# Antibody side chains at the surface of nitrogen regulatory protein P-II

The target was bacterial nitrogen regulatory protein P-II: MYLLIAVINNEQVLEDLVTGWIDMGITEATVAETTDLLQLISNNIPIFAGFRTMTTGGSTHNKTIFTAVEDKELLEKATGFIQSLFRQTGKPSQGFYFVVPLVDKGALGLEAL

The starting antibody Fv, numbered sequentially along each chain, was: VH: EVQLLESGGGLVQPGGSLRLSCAASGFTISDNSMSWVRQAPGKGLEWVSAISLFGGRTYYADSVKGRFTISRDNSKNTLYLQMNSLRAEDTAVYYCAKGFFALGYWGQGTLVTVSS VL: DIQMTQSPSSLSASVGDRVTITCRASQSVNGFLNWYQQKPGKAPKLLIYAASFLQSGVPSRFSGSGSGTDFTLTISSLQPEDFATYYCQQSFSRSKYTFGQGTKVEIK

Predicted starting complex, target first:
């Protein structure tokens, strides 16, 4: 099992990513609103707010999506799709991803017995 | 297992209307993007329409835009294609498919014949 | 619209042959290309998505390659069940997907 973590700065890329992952059977994912370190500094020091607008197009947050992937074949499909999406944008520095070995996972809540 | 079952095909006169249904099982239709693809007898595949997961956005081929409407009823787990102002060139087998960027699962198709 | 042109339109081959089918897009589809197999009277079946990724349950004798405008489907050793029509399809233009015209693979 693997934990795939993708940090996405573009809302359209995020929507496309979720759509494609669902198409390939990745249906259990969690999205969090996140802020990188430099954005956090820019948000809290008014003199730097103009730099954020020039560098990020006015975006104050990015999104981080987490999904557990059962096997390496599905992981390669999932990460390959991410790479194809970023290639489609034609722009650098649109995000990044990590892959971490996952020891265990569990569902929390009432299961059908 | 994912299953898709189209229905509602038949013979209709030019200018007529027909509604196709696609009953889904093995997955929740509201959690997925869905597509319609058609194939005229002896011809290749033509993408017709899609409904996206996000915001219920709908997409149409130019050949059907303004005449066809894709929709879904989540309580019945069913996808629809409302076809109005039908023309002879709309004669085809219509498939529903699960997906948007890749159509991983397909129904068996339903035949629509537009003829006088 | 992005036009997809397959070559050849048809071919005859024997079991065990290596078969190559090409697909050319009228503009870059940046790896957003799928391959489908269709047998007579049956629905299409997804073989390959995103140019090179094999759909679950598809035999490893099928492979896809290419990027940009030029794509290839390869069957390394043709089997009796592989006689069918093959379609490429671009999924780059989110609102207007297009298929190639098909390539019929027939027994020699």
């Amino acid at each position: 099992m693997y934990l795939l973590i993708a940090v996405i700065n573009n809302e359209q890329v995020l929507e496309d990513l979720v759509t494609g992952w669902i198409d390939m059977g990745i249906t259990e994912a969690t999205v969090a609103e996140t802020t990188d370190l430099l954005q956090l500094i820019s948000n809290n020091i008014p003199i730097f707010a103009g730099f954020r607008t020039m560098t990020t197009g006015g975006s104050t947050h990015n999104k981080t999506i987490f999904t557990a992937v059962e096997d390496k074949e599905l992981l390669e499909k999932a990460t390959g799709f991410i790479q194809s999406l970023f290639r489609q944008t034609g722009k650098p520095s649109q995000g990044f991803y990590f892959v971490v070995p996952l020891v265990d996972k569990g569902a929390l809540g009432l299961e059908a017995l | 297992e994912v299953q898709l079952l189209e229905s509602g095909g038949g013979l209709v006169q030019p200018g007529g209307s027909l509604r196709l249904s696609c009953a889904a099982s093995g997955f929740t239709i509201s959690d997925n993007s869905m597509s319609w693809v058609r194939q005229a007898p002896g011809k290749g595949l033509e993408w017709v329409s899609a409904i996206s997961l996000f915001g219920g956005r709908t997409y149409y081929a130019d050949s059907v835009k303004g005449r066809f409407t894709i929709s879904r009823d989540n309580s019945k787990n069913t996808l629809y294609l409302q076809m109005n102002s039908l023309r002879a060139e709309d004669t085809a087998v219509y498939y529903c498919a699960k997906g948007f960027f890749a159509l991983g699962y397909w129904g068996q198709g339903t035949l629509v014949t537009v003829s006088s | 619209d992005i036009q997809m042109t397959q070559s050849p339109s048809s071919l005859s081959a024997s079991v065990g042959d290596r078969v190559t089918i090409t697909c050319r897009a009228s503009q870059s589809v940046n790896g957003f290309l799928n391959w489908y197999q269709q047998k007579p009277g049956k629905a299409p079946k997804l073989l390959i998505y995103a140019a090179s990724f094999l759909q679950s349950g598809v035999p490893s004798r099928f492979s896809g390659s290419g990027s940009g405008t030029d794509f290839t489907l390869t069957i390394s050793s043709l089997q009796p069940e592989d006689f069918a029509t093959y379609y490429c399809q671009q999924s780059f233009s989110r609102s207007k997907y297009t298929f190639g015209q098909g390539t019929k693979v027939e027994i020699k």

All structures and binding outcomes here were predicted by computer rather than measured.

## CDR-H3 and the flanking loops

Trial 1, heavy-chain Gly99Phe, was expected to reduce affinity sharply relative to the starting design. The glycine had only grazed target Asp23, and the variant yielded no reliable binding pose. A bulky ring may have crowded the loop, or the backbone may have needed glycine's flexibility.

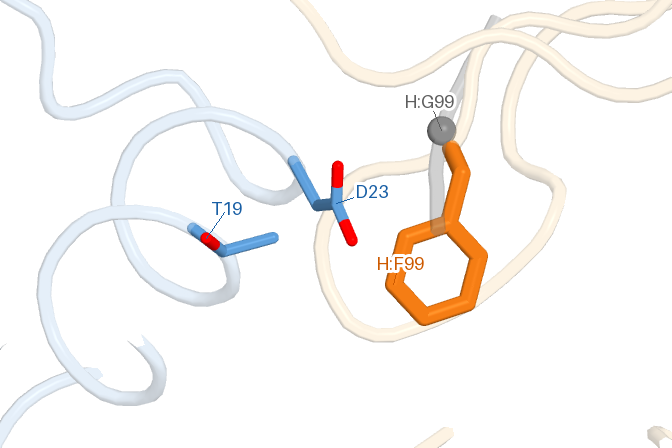
Heavy-chain Gly99Phe, overlaid on the earlier pose near target Thr19 and Asp23, with the old side chain gray, the new one orange and target residues blue. Dashes in these pictures mark polar contacts in a single prediction; some don't hold up in repeat predictions, and the text doesn't count them.

Trial 2 combined heavy-chain Gly99Thr/Phe100Leu/Ala102Val and was also expected to reduce affinity greatly. Phe100 had rested against target Thr19, and both Phe100 and Ala102 had made backbone hydrogen bonds to target Asp23. The variant could not be placed with confidence. The swaps may have distorted the loop presenting those bonds, though none could be blamed individually.

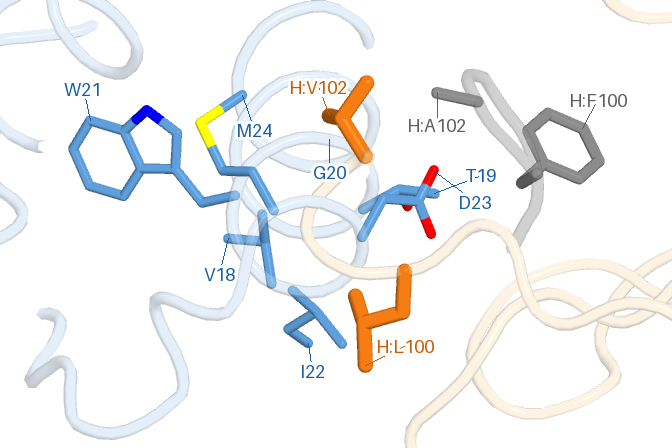
Heavy-chain Phe100Leu/Ala102Val, overlaid on the earlier pose beside target residues Val18 through Met24.

In trial 3, heavy-chain Arg57Leu with light-chain Asn30Thr/Phe53Asn brought a large expected reduction in affinity. Arg57 had formed a salt bridge with target Glu15, Phe53 had leaned on target Lys77, and Asn30 had made only glancing contact. No dependable pose emerged, but removing a charge pair and an aromatic surface together was a plausible cause.

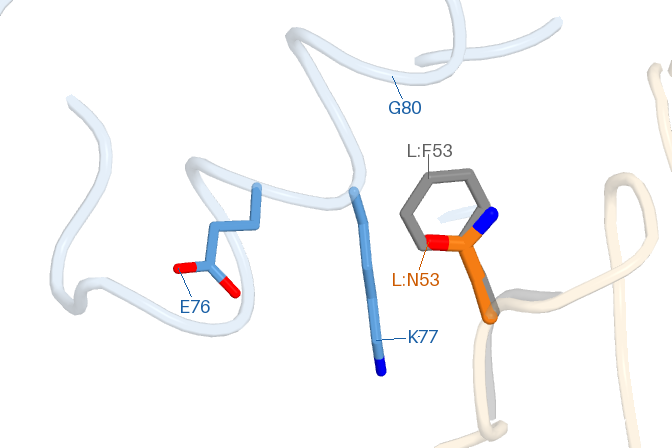
Light-chain Phe53Asn, overlaid on the earlier pose near target Glu76, Lys77 and Gly80.

The single swap of trial 4, heavy-chain Ala102Met, was expected to enhance affinity. Methionine kept the backbone hydrogen bond to target Asp23 and added packing against Asp23 and Met24. Its long, flexible side chain apparently covered surface beyond alanine's reach. This variant became the current lead.

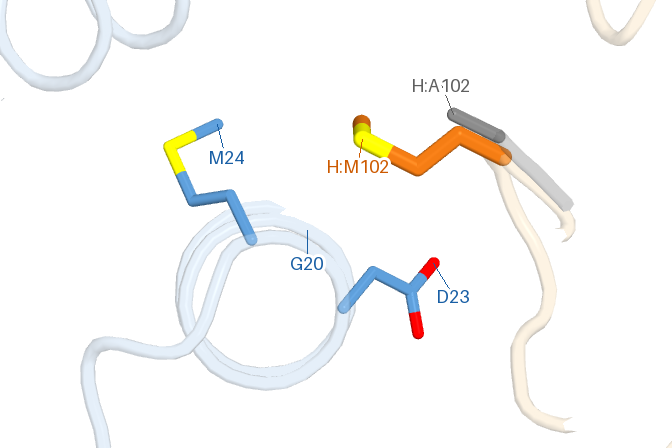
Heavy-chain Ala102Met beside target Gly20, Asp23 and Met24.

## CDR-H2 and the light-chain contacts

Trial 5 added heavy-chain Ser52Pro and light-chain Asn30Asp/Phe92Tyr, which together were expected to enhance affinity. Where Asn30 had brushed the target, Asp30 hydrogen-bonded to Ser84 and formed a salt bridge with Arg87. Tyr92 retained the packing on target Gln88 and gained a backbone hydrogen bond to it. Neither serine nor proline at heavy-chain 52 made lasting contact. The new charge pair offered a likely explanation, although it was not tested alone. All three swaps entered the current lead.

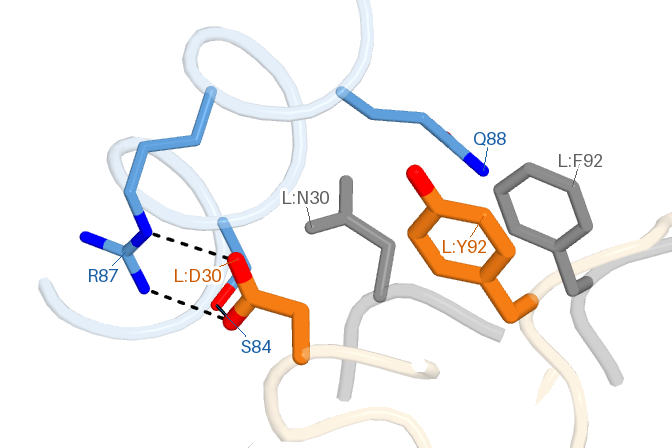
Light-chain Asn30Asp/Phe92Tyr with target Ser84, Arg87 and Gln88.

With heavy-chain Leu53Ile in trial 6, affinity was expected to stay about the same. Both isomers lay against target Ile22, suggesting that this hydrophobic contact tolerated a shift in branching. The current lead kept leucine.

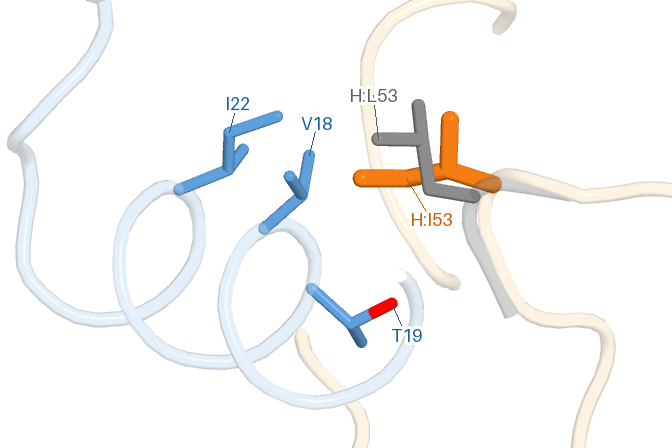
Heavy-chain Leu53Ile near target Val18, Thr19 and Ile22.

Heavy-chain Leu53Gln/Gly99Tyr/Phe100His, in trial 7, was expected to reduce affinity drastically. The side chains that had met target Ile22 and Thr19 became more polar, and no trustworthy pose was found. Given trial 1, the ring at position 99 might have been enough, so little could be concluded about the other swaps.

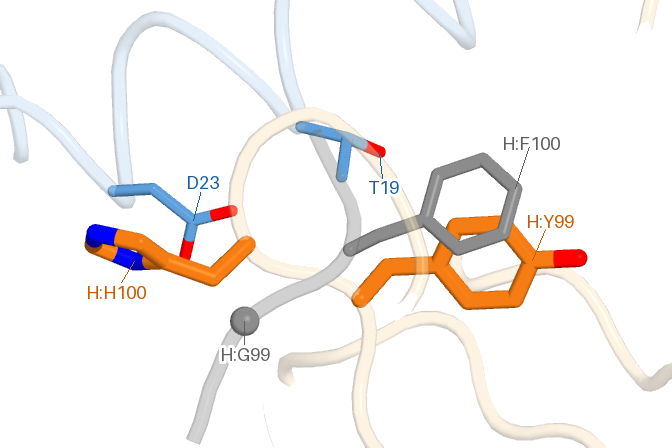
Heavy-chain Gly99Tyr/Phe100His near target Thr19 and Asp23.

Trial 8 joined heavy-chain Leu53Phe to light-chain Tyr49Glu/Phe53Tyr, and a steep reduction in affinity was expected. In the current lead, the framework residue Tyr49 had packed against target Met24 and Lys77 and hydrogen-bonded to the lysine, while light-chain Phe53 had covered target Glu76 and Lys77. The variant's pose was too uncertain to show whether the trouble lay there or in the larger ring facing target Ile22.

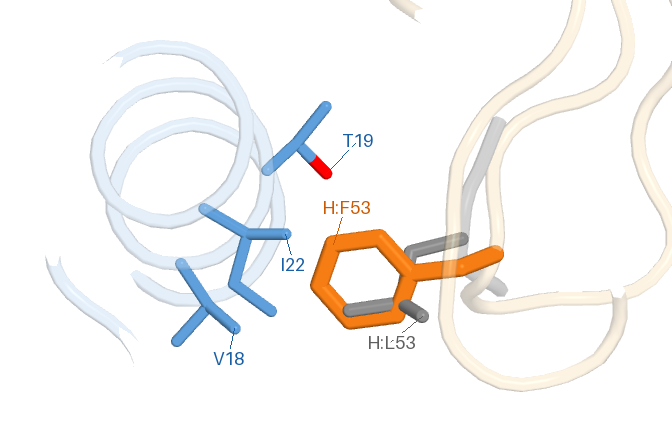
Heavy-chain Leu53Phe, overlaid on the earlier pose near target Val18, Thr19 and Ile22.

In trial 9, light-chain Asp30Tyr/Phe32Thr/Arg94Tyr was expected to reduce affinity severely. Phe32 had spanned target Phe81, Ser84 and Leu85, whereas threonine packed only against Gln88. Tyr30 lay on target Arg87 and Gln88 but lacked aspartate's salt bridge and its hydrogen bond to Ser84. Tyr94 still met target Asp16, with a hydrogen bond and packing in place of a salt bridge. Light-chain Tyr92 also lost its backbone bond to Gln88. The new contacts seemed poor substitutes for paired charges and a covered hydrophobic patch.

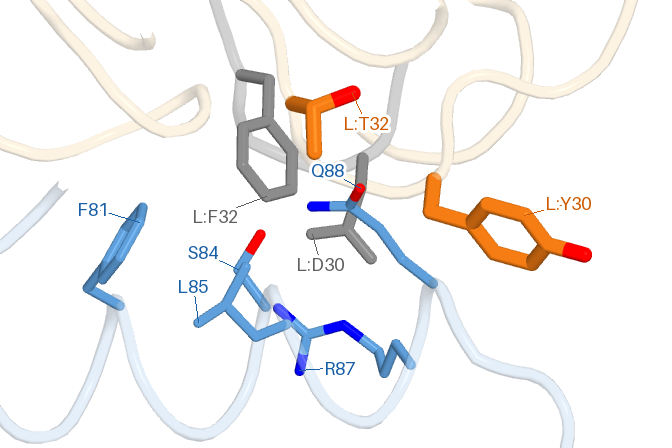
Light-chain Asp30Tyr/Phe32Thr with target Phe81, Ser84, Leu85, Arg87 and Gln88.

Trial 10 paired heavy-chain Leu53Val with light-chain Tyr97Gln and was expected to enhance affinity. Valine kept the contact with target Ile22 and also met Thr19, while light-chain Arg94 gained packing on target Asp16. Position 97 had no persistent target contact before or after. The compact valine may have seated better against the helix, but an indirect effect of Gln97 was also possible. Both swaps were carried into the current lead.

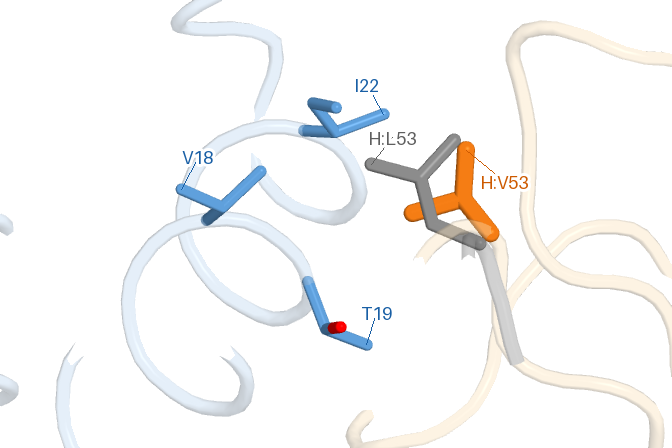
Heavy-chain Leu53Val against target Val18, Thr19 and Ile22.

Little change in affinity was expected from heavy-chain Gly55Asp in trial 11. Glycine had skimmed target Glu15, and aspartate found no stable partner. The added charge probably stayed in solvent, and the swap was not kept.

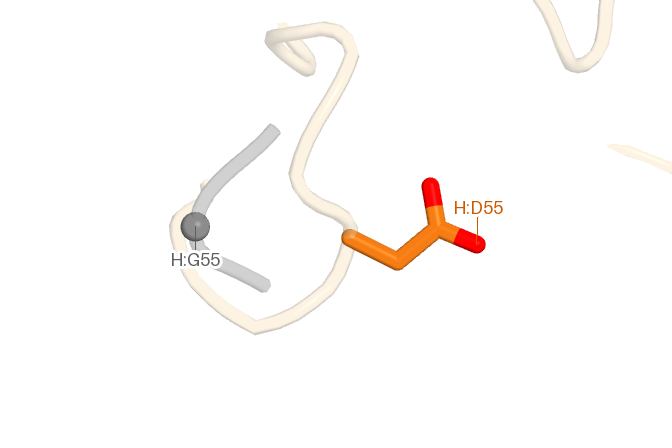
Heavy-chain Gly55Asp, with the old binder overlaid on the new pose and no target residue close enough to draw.

For heavy-chain Arg57Gly/Met102Arg in trial 12, the expectation was greatly reduced affinity. The swaps removed the arginine paired with target Glu15 and put a charge where methionine had lain against target Asp23 and Met24. Although arginine might seem a natural partner for Asp23, no credible pose supported such a pairing. As in trial 3, the loss of Arg57 was a suspect but was not isolated.

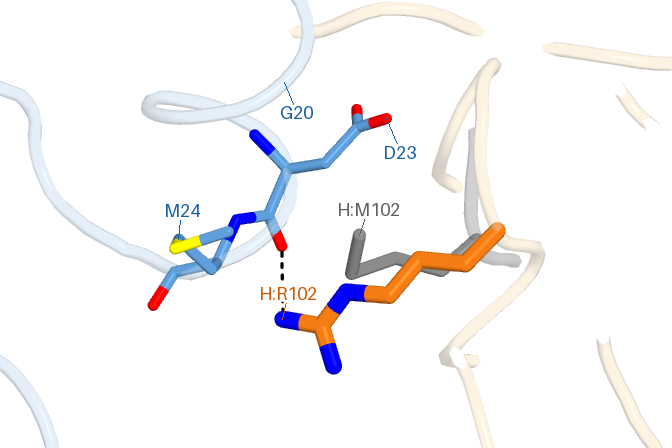
Heavy-chain Met102Arg near target Gly20, Asp23 and Met24.

## The surface around target Lys77 and Ser84

Trial 13, heavy-chain Phe54Val with light-chain Gly31Thr/Tyr49Gly, was expected to enhance affinity. Val54 preserved the packing on target Glu15, and Thr31 hydrogen-bonded to target Ser84 from a position that had lacked steady contact. Gly49 gave up tyrosine's hydrogen bond and packing with target Lys77. Heavy-chain Met102 now reached that lysine, perhaps using the vacated space, and exchanged its packing on target Asp23 for a renewed backbone hydrogen bond. Tyr49 was thus dispensable in this combination, which became the current lead.

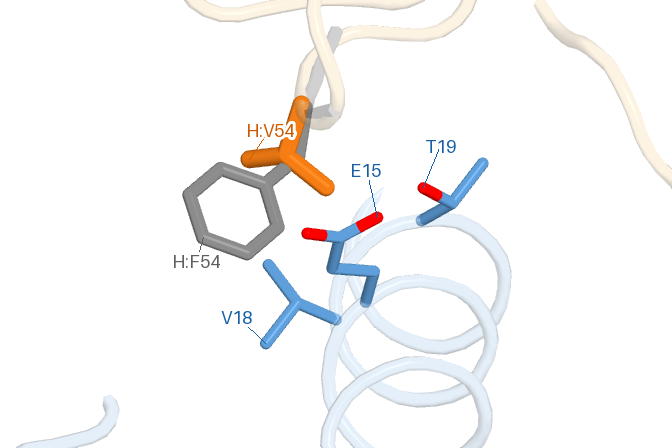
Heavy-chain Phe54Val near target Glu15, Val18 and Thr19.

In trial 14, heavy-chain Ser33Thr and light-chain Phe32Val/Gln55Glu were together expected to reduce affinity by a wide margin. Glu55 gained a salt bridge with target Lys77, and Thr33 remained at the fringe of the interface. Val32, however, lost the packing on target Phe81, Ser84 and Leu85, and light-chain Asp30 and Thr31 lost their hydrogen bonds to Ser84. The phenylalanine ring may therefore have helped position its neighbors as well as covering the target.

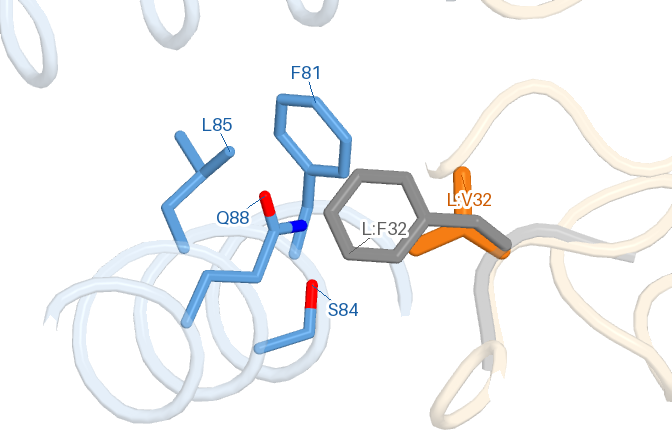
Light-chain Phe32Val with target Phe81, Ser84, Leu85 and Gln88.

Trial 15 brought together heavy-chain Phe100Tyr and light-chain Phe32Pro/Phe53Ala, with affinity expected to be much reduced. Tyr100 preserved the contacts with target Thr19 and Asp23, but Pro32 held only target Phe81, and Ala53 kept target Lys77 while losing Glu76. Light-chain Asp30 left Ser84, and heavy-chain Met102 left Lys77. New packing of Asp30 on target Arg87 and a hydrogen bond from light-chain Gln55 to Lys77 apparently could not offset the loss of the light-chain rings.

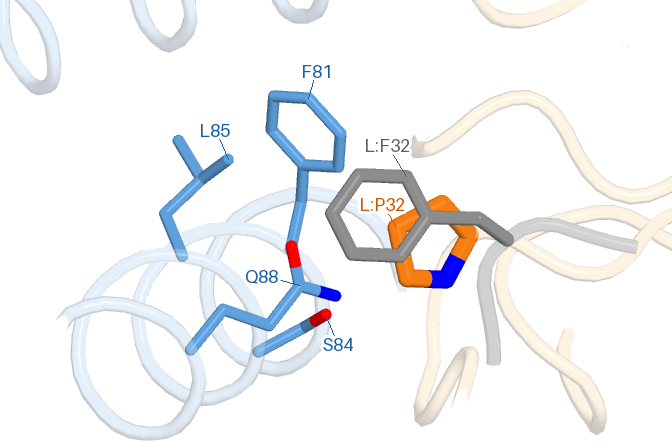
Light-chain Phe32Pro with target Phe81, Ser84, Leu85 and Gln88.

## The assembled interface

The best design came from trial 13 and carried heavy-chain Ser52Pro/Leu53Val/Phe54Val/Ala102Met and light-chain Asn30Asp/Gly31Thr/Tyr49Gly/Phe92Tyr/Tyr97Gln. Its interface was modelled with confidence, and it was expected to enhance affinity greatly over the start.

Its sequence was: VH: EVQLLESGGGLVQPGGSLRLSCAASGFTISDNSMSWVRQAPGKGLEWVSAIPVVGGRTYYADSVKGRFTISRDNSKNTLYLQMNSLRAEDTAVYYCAKGFFMLGYWGQGTLVTVSS VL: DIQMTQSPSSLSASVGDRVTITCRASQSVDTFLNWYQQKPGKAPKLLIGAASFLQSGVPSRFSGSGSGTDFTLTISSLQPEDFATYYCQQSYSRSKQTFGQGTKVEIK

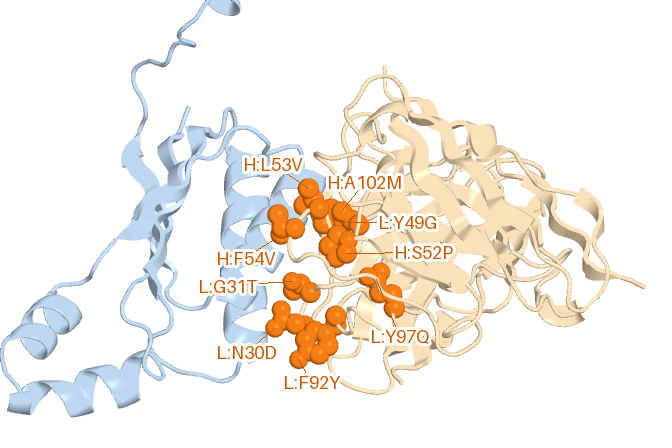
The final complex, with the target pale blue, the binder pale orange and side chains that differ from the start as orange spheres.

On this helical target surface, the predictions favored a hydrophobic center bordered by complementary charges. Heavy-chain Phe100 and Phe101 covered target Thr19, with Phe101 also reaching Phe81, and their backbones joined that of Met102 in hydrogen-bonding to target Asp23. A long, nonpolar side chain suited heavy-chain 102, while compact valines sufficed at 53 and 54. Light-chain Phe32 covered target Phe81, Ser84 and Leu85, and light-chain Phe53 covered Glu76 and Lys77.

Around this center, the favored designs paired heavy-chain Arg57 with target Glu15, light-chain Arg94 with Asp16, and light-chain Asp30 with Arg87. Small polar side chains at light-chain 30 and 31 served target Ser84, and light-chain Tyr92 met Gln88.

The predictions argued most directly against bulk at heavy-chain 99. They also disfavored every variant that replaced heavy-chain Arg57 or Phe100, or light-chain Phe32 or Phe53, although those swaps always came with others.